Mutating a nanobody against a streptococcal EutP/PduV protein

The surface covered by the nanobody consisted of a helix, the strands and loops beside it, and part of another helix. It belonged to a EutP/PduV family GTP-binding protein from Streptococcus, of which the sequence below may be a single domain. All structures and changes in binding were computed, and none was measured in the laboratory.

Target: MKKRILVVGPGDSGKREVIQFLEGRREIKLIESIVYGSRTIYVPDSYLRSPGMKKHIIATQQNAYCIVMLLPSDRNYRVYSPNFAQVFRIPSLGVIVHHSEQLENNTTDCLLELRETGVNELIELDLEDYDTYVALLEKIKNLKEGNQ

Starting nanobody: EVQLVESGGGLVQPGGSLRLSCAASGVTSSNYMLGWFRQAPGKGREFVATHISINLFRRTNYADSVKGRFTISRDNAGNSVYLQMNSLRAEDTAVYYCLFMGFSSTDPEQNGDYWGQGTQVTVSS

Residues are numbered sequentially along each chain, without an antibody numbering scheme. In the starting model, the nanobody's CDR1, CDR3 and framework lay against the target helix carrying T108, L111, L112 and R115, while CDR2 reached across the strand carrying L122 and E124. Every mutation was made in the nanobody, and each design was compared with the current lead, initially the starting sequence.

1. G102R replaced a CDR3 glycine whose backbone hydrogen-bonded to target R115. Following G102R, the complex was predicted to be far less stable, and the mutation was dropped. No reliable binding arrangement emerged. A long, positive side chain probably could not be accommodated so close to the target's own arginine.

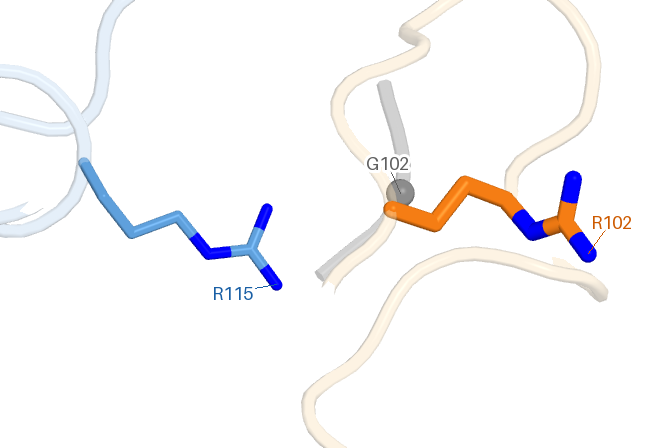
G102R beside target R115, with the old side chain gray, the new one orange and target residues blue, as in the other close-ups. These views use one predicted model apiece and draw its polar contacts as dashes; the description keeps to bonds found in a majority of the models.

2. F57L/D113T changed a CDR2 phenylalanine resting on target E124 and T132, and a CDR3 aspartate that formed a salt bridge with target R115. Modeling suggested that the nanobody roughly retained its affinity, and the lead was unchanged. L57 made no persistent contact, while T113 hydrogen-bonded to R115. Neither the ring nor the charge seemed indispensable, although opposing effects could have canceled.

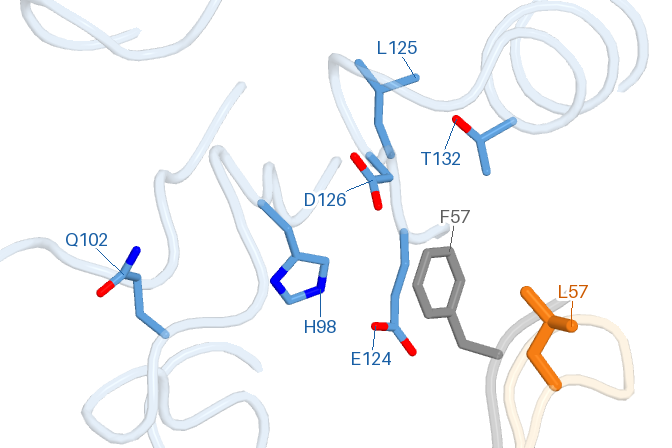
F57L near target E124, D126 and T132.

3. N55S/L56K altered neighboring CDR2 residues. N55 had only grazed target L122, I123 and K139, whereas L56 had lain against D131 and T132. With the pair adopted, the target was expected to be held more tightly, and this design became the current lead. S55 stayed peripheral, but K56 formed a salt bridge with target D129. Lysine plausibly suited this acidic edge, though neither mutation was tested alone.

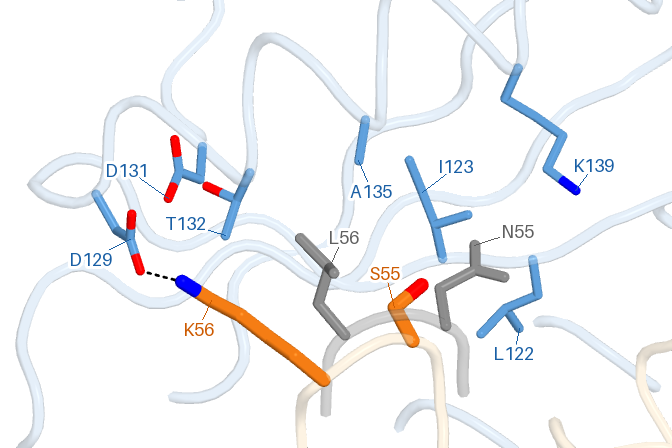
N55S/L56K with target I123, D129, D131 and T132.

4. L34I/F103W combined a change at a CDR1 residue lacking lasting target contact with enlargement of a CDR3 ring that lay on target L111, R115 and L122. Applied to the lead, it yielded a tighter predicted binder, and both mutations were carried forward. W103 kept those contacts and reached target N120, while I34 remained uninvolved. The broader indole may have covered the leucines and arginine better, but an internal effect of I34 could not be excluded.

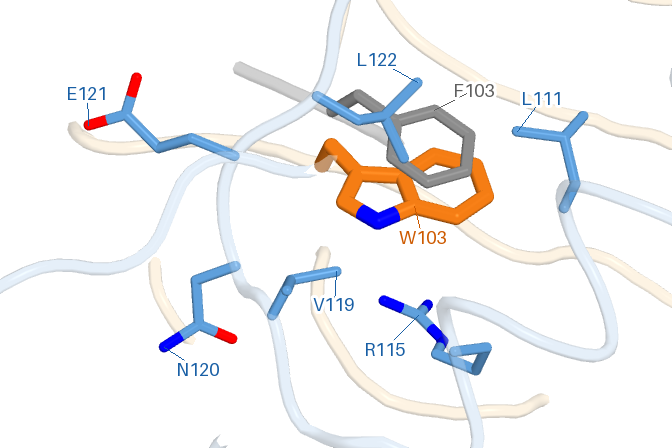
F103W among target L111, R115, N120 and L122.

5. M33H/R59K replaced a CDR1 methionine touching target T108, L111 and L112, and a CDR2 arginine that hydrogen-bonded to H98, touched T107 and paired with E124. The computed result for binding was a large loss relative to the current lead, which was kept. The complex could not be modeled reliably. Histidine may have been too polar for the leucine patch, or lysine unable to reproduce arginine's spread of hydrogen bonds.

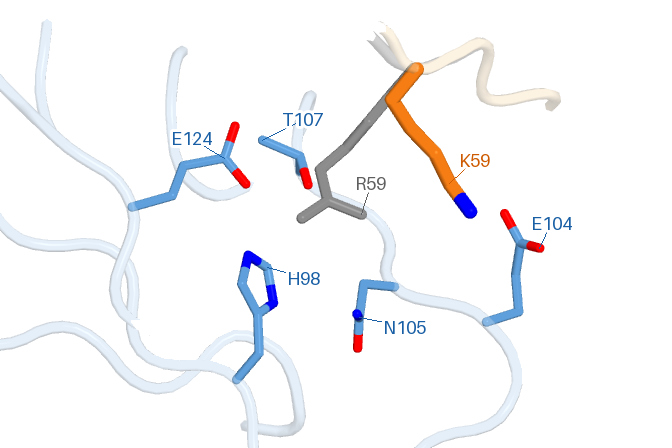
R59K, laid onto the earlier design's pose, near target H98, T107 and E124.

6. F57Y/G112Q added a hydroxyl to the ring on target E124 and T132, and a side chain to a CDR3 glycine whose backbone bonded to target R115. The pair was classed as affinity-reducing in the prediction and was set aside. Both residues preserved their contacts, which therefore did not explain the loss. Glutamine may have strained a loop shaped around glycine, but tyrosine could also have contributed.

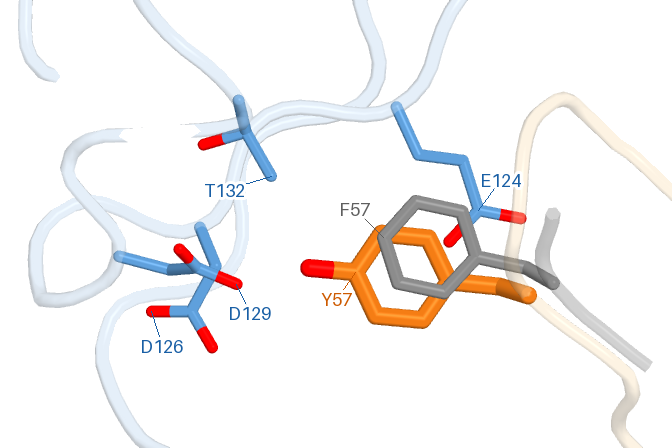
F57Y with target E124, D126, D129 and T132.

7. I54L shifted the branch point of a CDR2 side chain lying on target I123 and E124. Following I54L, the modeled complex was more stable, and this design took over as the current lead. L54 rested on target L122 and E124. Elsewhere, nanobody F47, K56 and N61 gained contacts, while M33 and I52 lost some. Leucine's shape apparently fitted the strand better and let the nanobody settle somewhat differently.

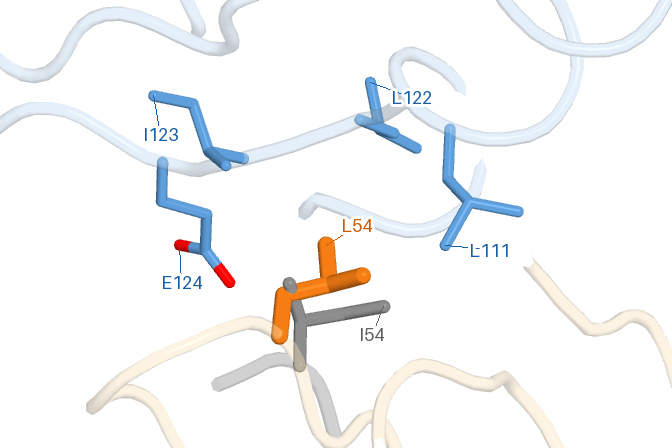
I54L against target L111, L122, I123 and E124.

8. L54K put a positive charge in place of the leucine on target L122 and E124. Modeling suggested that the nanobody lost much of its affinity, so L54 was retained. No dependable pose was found. Despite the nearby glutamate, the position seemed to call for nonpolar packing against L122, where a charged group would be costly to bury.

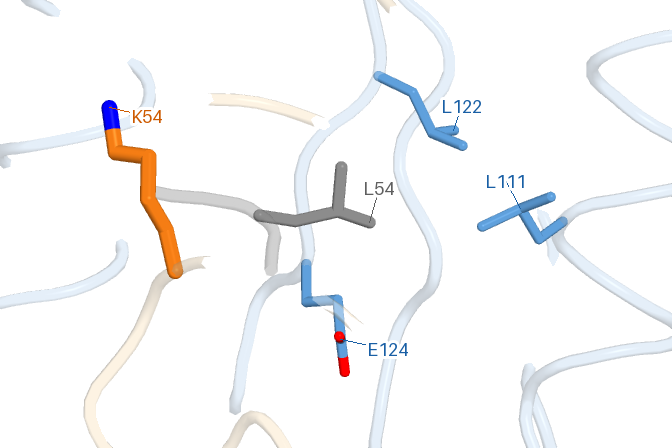
L54K, laid onto the earlier design's pose, near target L111, L122 and E124.

9. T50H exchanged a small CDR2 residue that hydrogen-bonded to target T108. Were T50H adopted, the target was predicted to be held far more weakly, and the lead stood. H50 touched T108 without the hydrogen bond. Nanobody M33, F37 and F47 lost contact with target L111, L112 and N106, respectively, although new contacts appeared around the strand. The bulkier ring probably pushed the nanobody out of its seat on the helix.

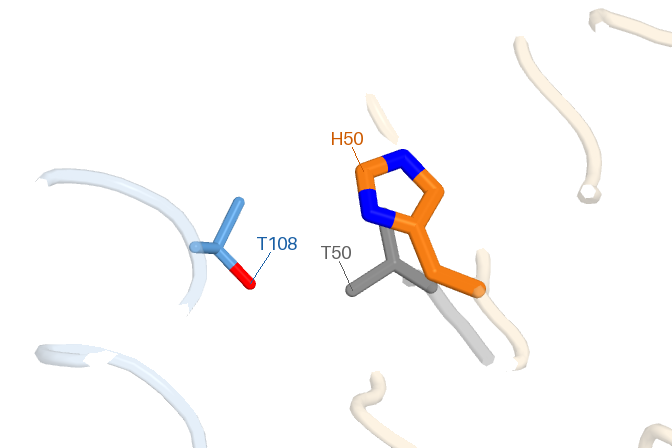
T50H beside target T108.

10. K56L/W103F restored two starting residues. K56 had paired with target D129 and touched T132, and W103 had covered L111, R115, E121 and L122. The reversions yielded a looser predicted binder and were not kept. L56 lay on target D131, T132 and A135 without a salt bridge, while F103 touched the same residues as tryptophan. The result agreed with designs 3 and 4, but did not separate the value of the charge from that of the larger ring.

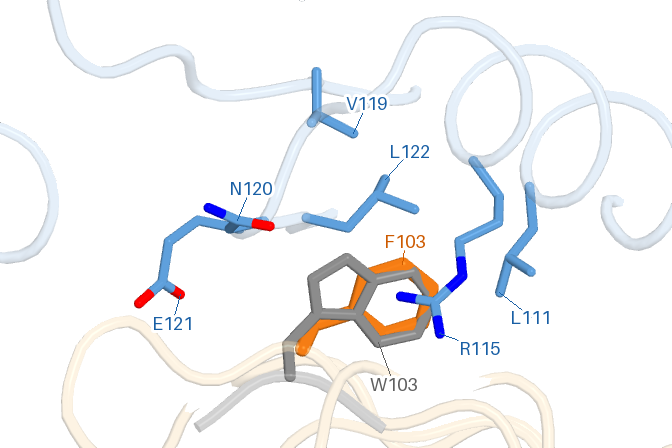
W103F among target L111, R115, E121 and L122.

11. M33Y/W103Q changed the methionine on target L111 and the tryptophan spanning L111, R115, E121 and L122. Predicted binding fell far below that of the current lead, and the pair was discarded. There was no trustworthy structure to inspect. Glutamine may have offered the leucines too little nonpolar surface, and tyrosine may have crowded the helix, but either could have dominated.

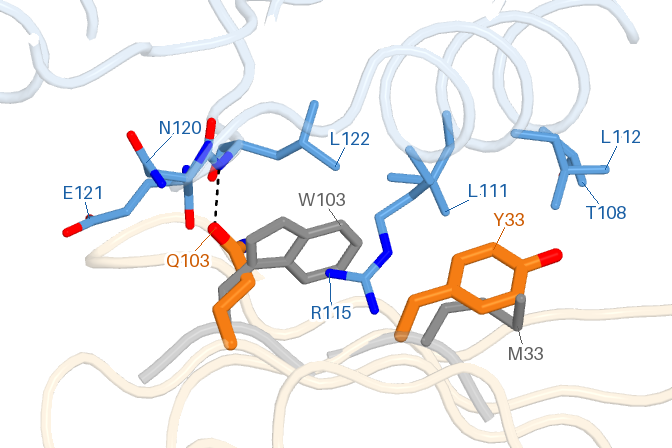
M33Y/W103Q with target T108, L111, L112, R115 and L122.

12. G112A added just a methyl group to the glycine whose backbone hydrogen-bonded to target R115. The prediction marked it as affinity-reducing, and glycine was kept. The hydrogen bond survived, as it had with glutamine in design 6, so the contacts offered no explanation. Both results suggested that this part of CDR3 needed glycine's backbone freedom or small size.

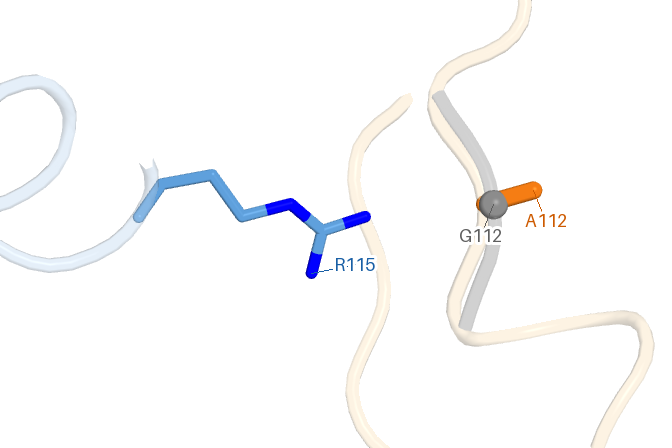
G112A beside target R115.

13. F57H/W103I replaced the ring on target E124 and T132 and the indole over L111, R115, E121 and L122. Following these mutations, the complex was computed to be much less stable, leaving the lead in place. H57 touched only E124, I103 touched only L122, and nanobody K56 lost its salt bridge. Isoleucine seemed too short to span helix and strand, although this design alone could not assign the loss.

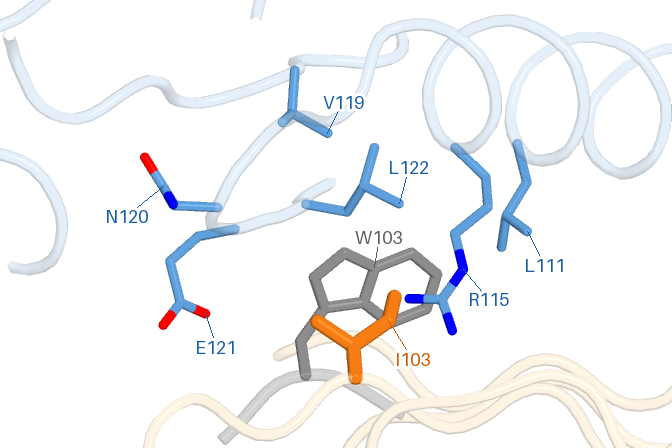
W103I among target L111, R115, E121 and L122.

14. K56H/W103G changed the lysine paired with target D129 and removed the side chain that covered L111, R115, E121 and L122. Modeling suggested a steep drop in affinity, and neither mutation was carried forward. No convincing complex formed in the model. Glycine would have left the leucines uncovered, and a shorter, mostly neutral histidine would pair poorly with D129, so both may have mattered.

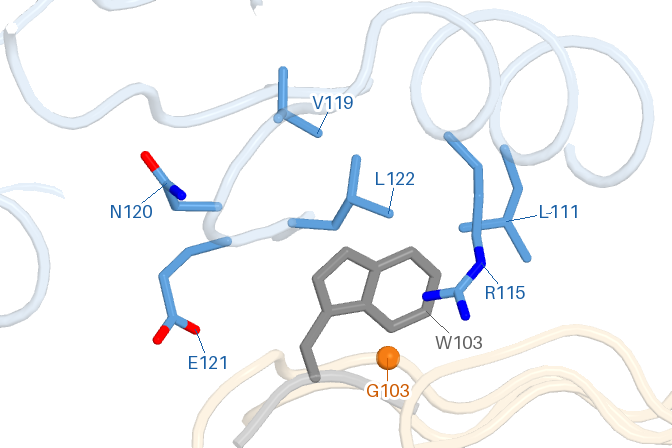
W103G with target L111, R115, E121 and L122.

15. F57H, on its own, made the ring on target E124 and T132 smaller and more polar. With histidine there, the target was expected to be held about equally tightly, and the lead kept F57. H57 preserved both contacts and hydrogen-bonded to target D126. Nanobody R59 also paired with D126, while K56 lost D129, so the polar interactions may have traded evenly. This pointed to W103I as the main cause of the loss in design 13.

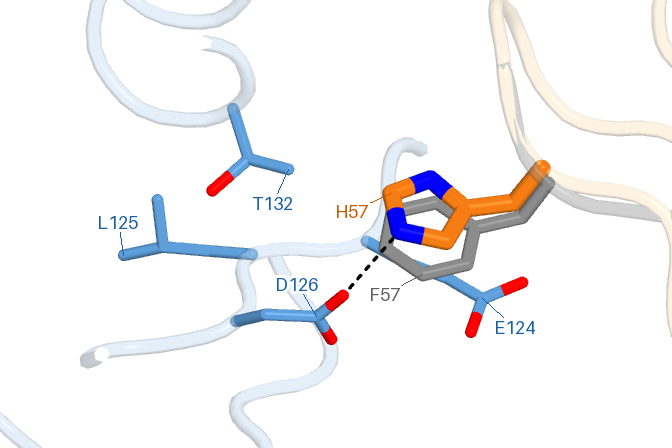
F57H near target E124, D126 and T132.

16. R59E/D113E reversed the charge of the arginine bound to target H98 and E124, and lengthened the aspartate paired with R115. Together they yielded a far looser predicted binder and were dropped. E59 hydrogen-bonded to target T107 instead, and E113 scarcely reached R115. Because threonine had been tolerated at 113 in design 2, repulsion between E59 and target E124 was the likelier cause, though it was not isolated.

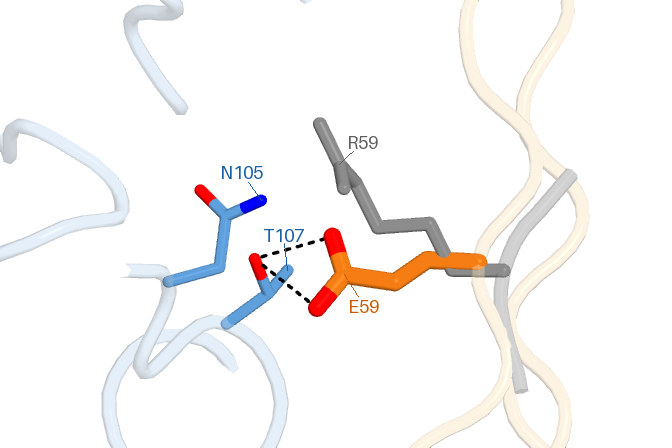
R59E, with the old binder laid onto the new pose, near target N105 and T107.

17. L54M/N111Y replaced the leucine on target L122 and E124 and a CDR3 asparagine whose backbone bonded to target R115. The computed outcome was a large loss of binding relative to the current lead, which remained unchanged. M54 kept leucine's partners, while Y111 lay on target R115 and N120 and hydrogen-bonded to the backbone of V119. These contacts did not account for the loss, which may have reflected a distorted CDR3 or a poorer fit of methionine.

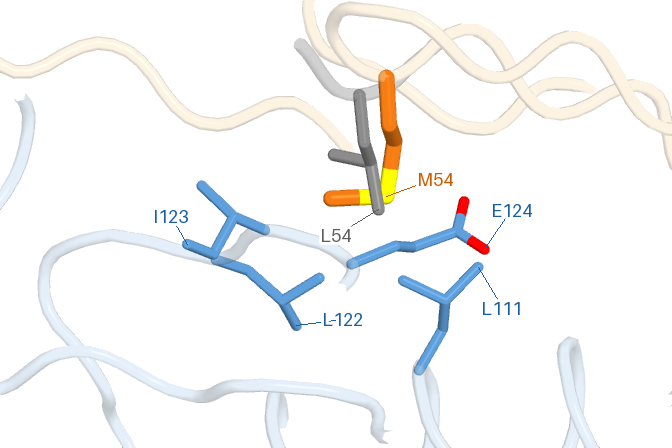
L54M against target L111, L122, I123 and E124.

The best design overall was design 7, carrying L34I/I54L/N55S/L56K/F103W. It was predicted to bind far better than the starting nanobody, although its modeled interface was only moderately certain.

Final nanobody: EVQLVESGGGLVQPGGSLRLSCAASGVTSSNYMIGWFRQAPGKGREFVATHISLSKFRRTNYADSVKGRFTISRDNAGNSVYLQMNSLRAEDTAVYYCLFMGWSSTDPEQNGDYWGQGTQVTVSS

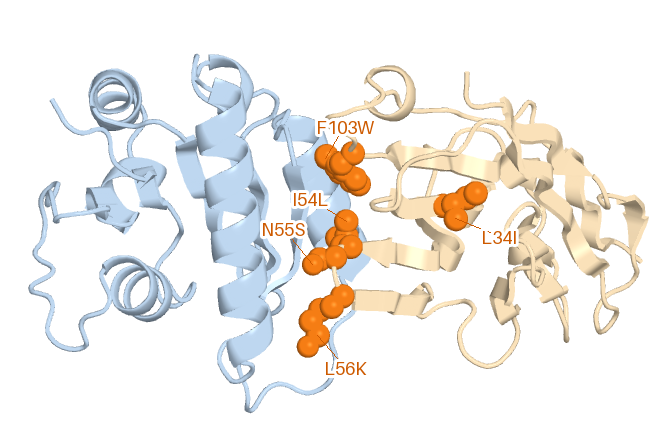
The final complex, with the target pale blue, the nanobody pale orange and side chains that differ from the start as orange spheres.

The predictions favored a binder that covered the target's exposed leucines and met the surrounding polar residues with well-fitted partners. A large aromatic at nanobody position 103, with tryptophan in the best design, spanned target L111, R115 and L122, and leucine at 54 suited the strand. Nanobody M33, F37 and I52 completed the cover over target L111 and L112. Target T108 favored a small hydrogen-bonding partner at 50, supported by framework N61. Target R115 was held by the CDR3 backbone, with glycine preferred at 102 and 112, and by D113, whose charge appeared less critical. On the acidic side, the favored designs had arginine at 59 for target H98 and E124 and lysine at 56 near D129, while 57 accepted histidine and, in one pairing, leucine.

The predictions argued against histidine's bulk at 50, lysine at 54, and side chains at 102 or 112. On evidence from paired mutations only, they also discouraged a nonaromatic residue at 103, polar rings at 33, tyrosine at 111, methionine at 54 and replacement of R59.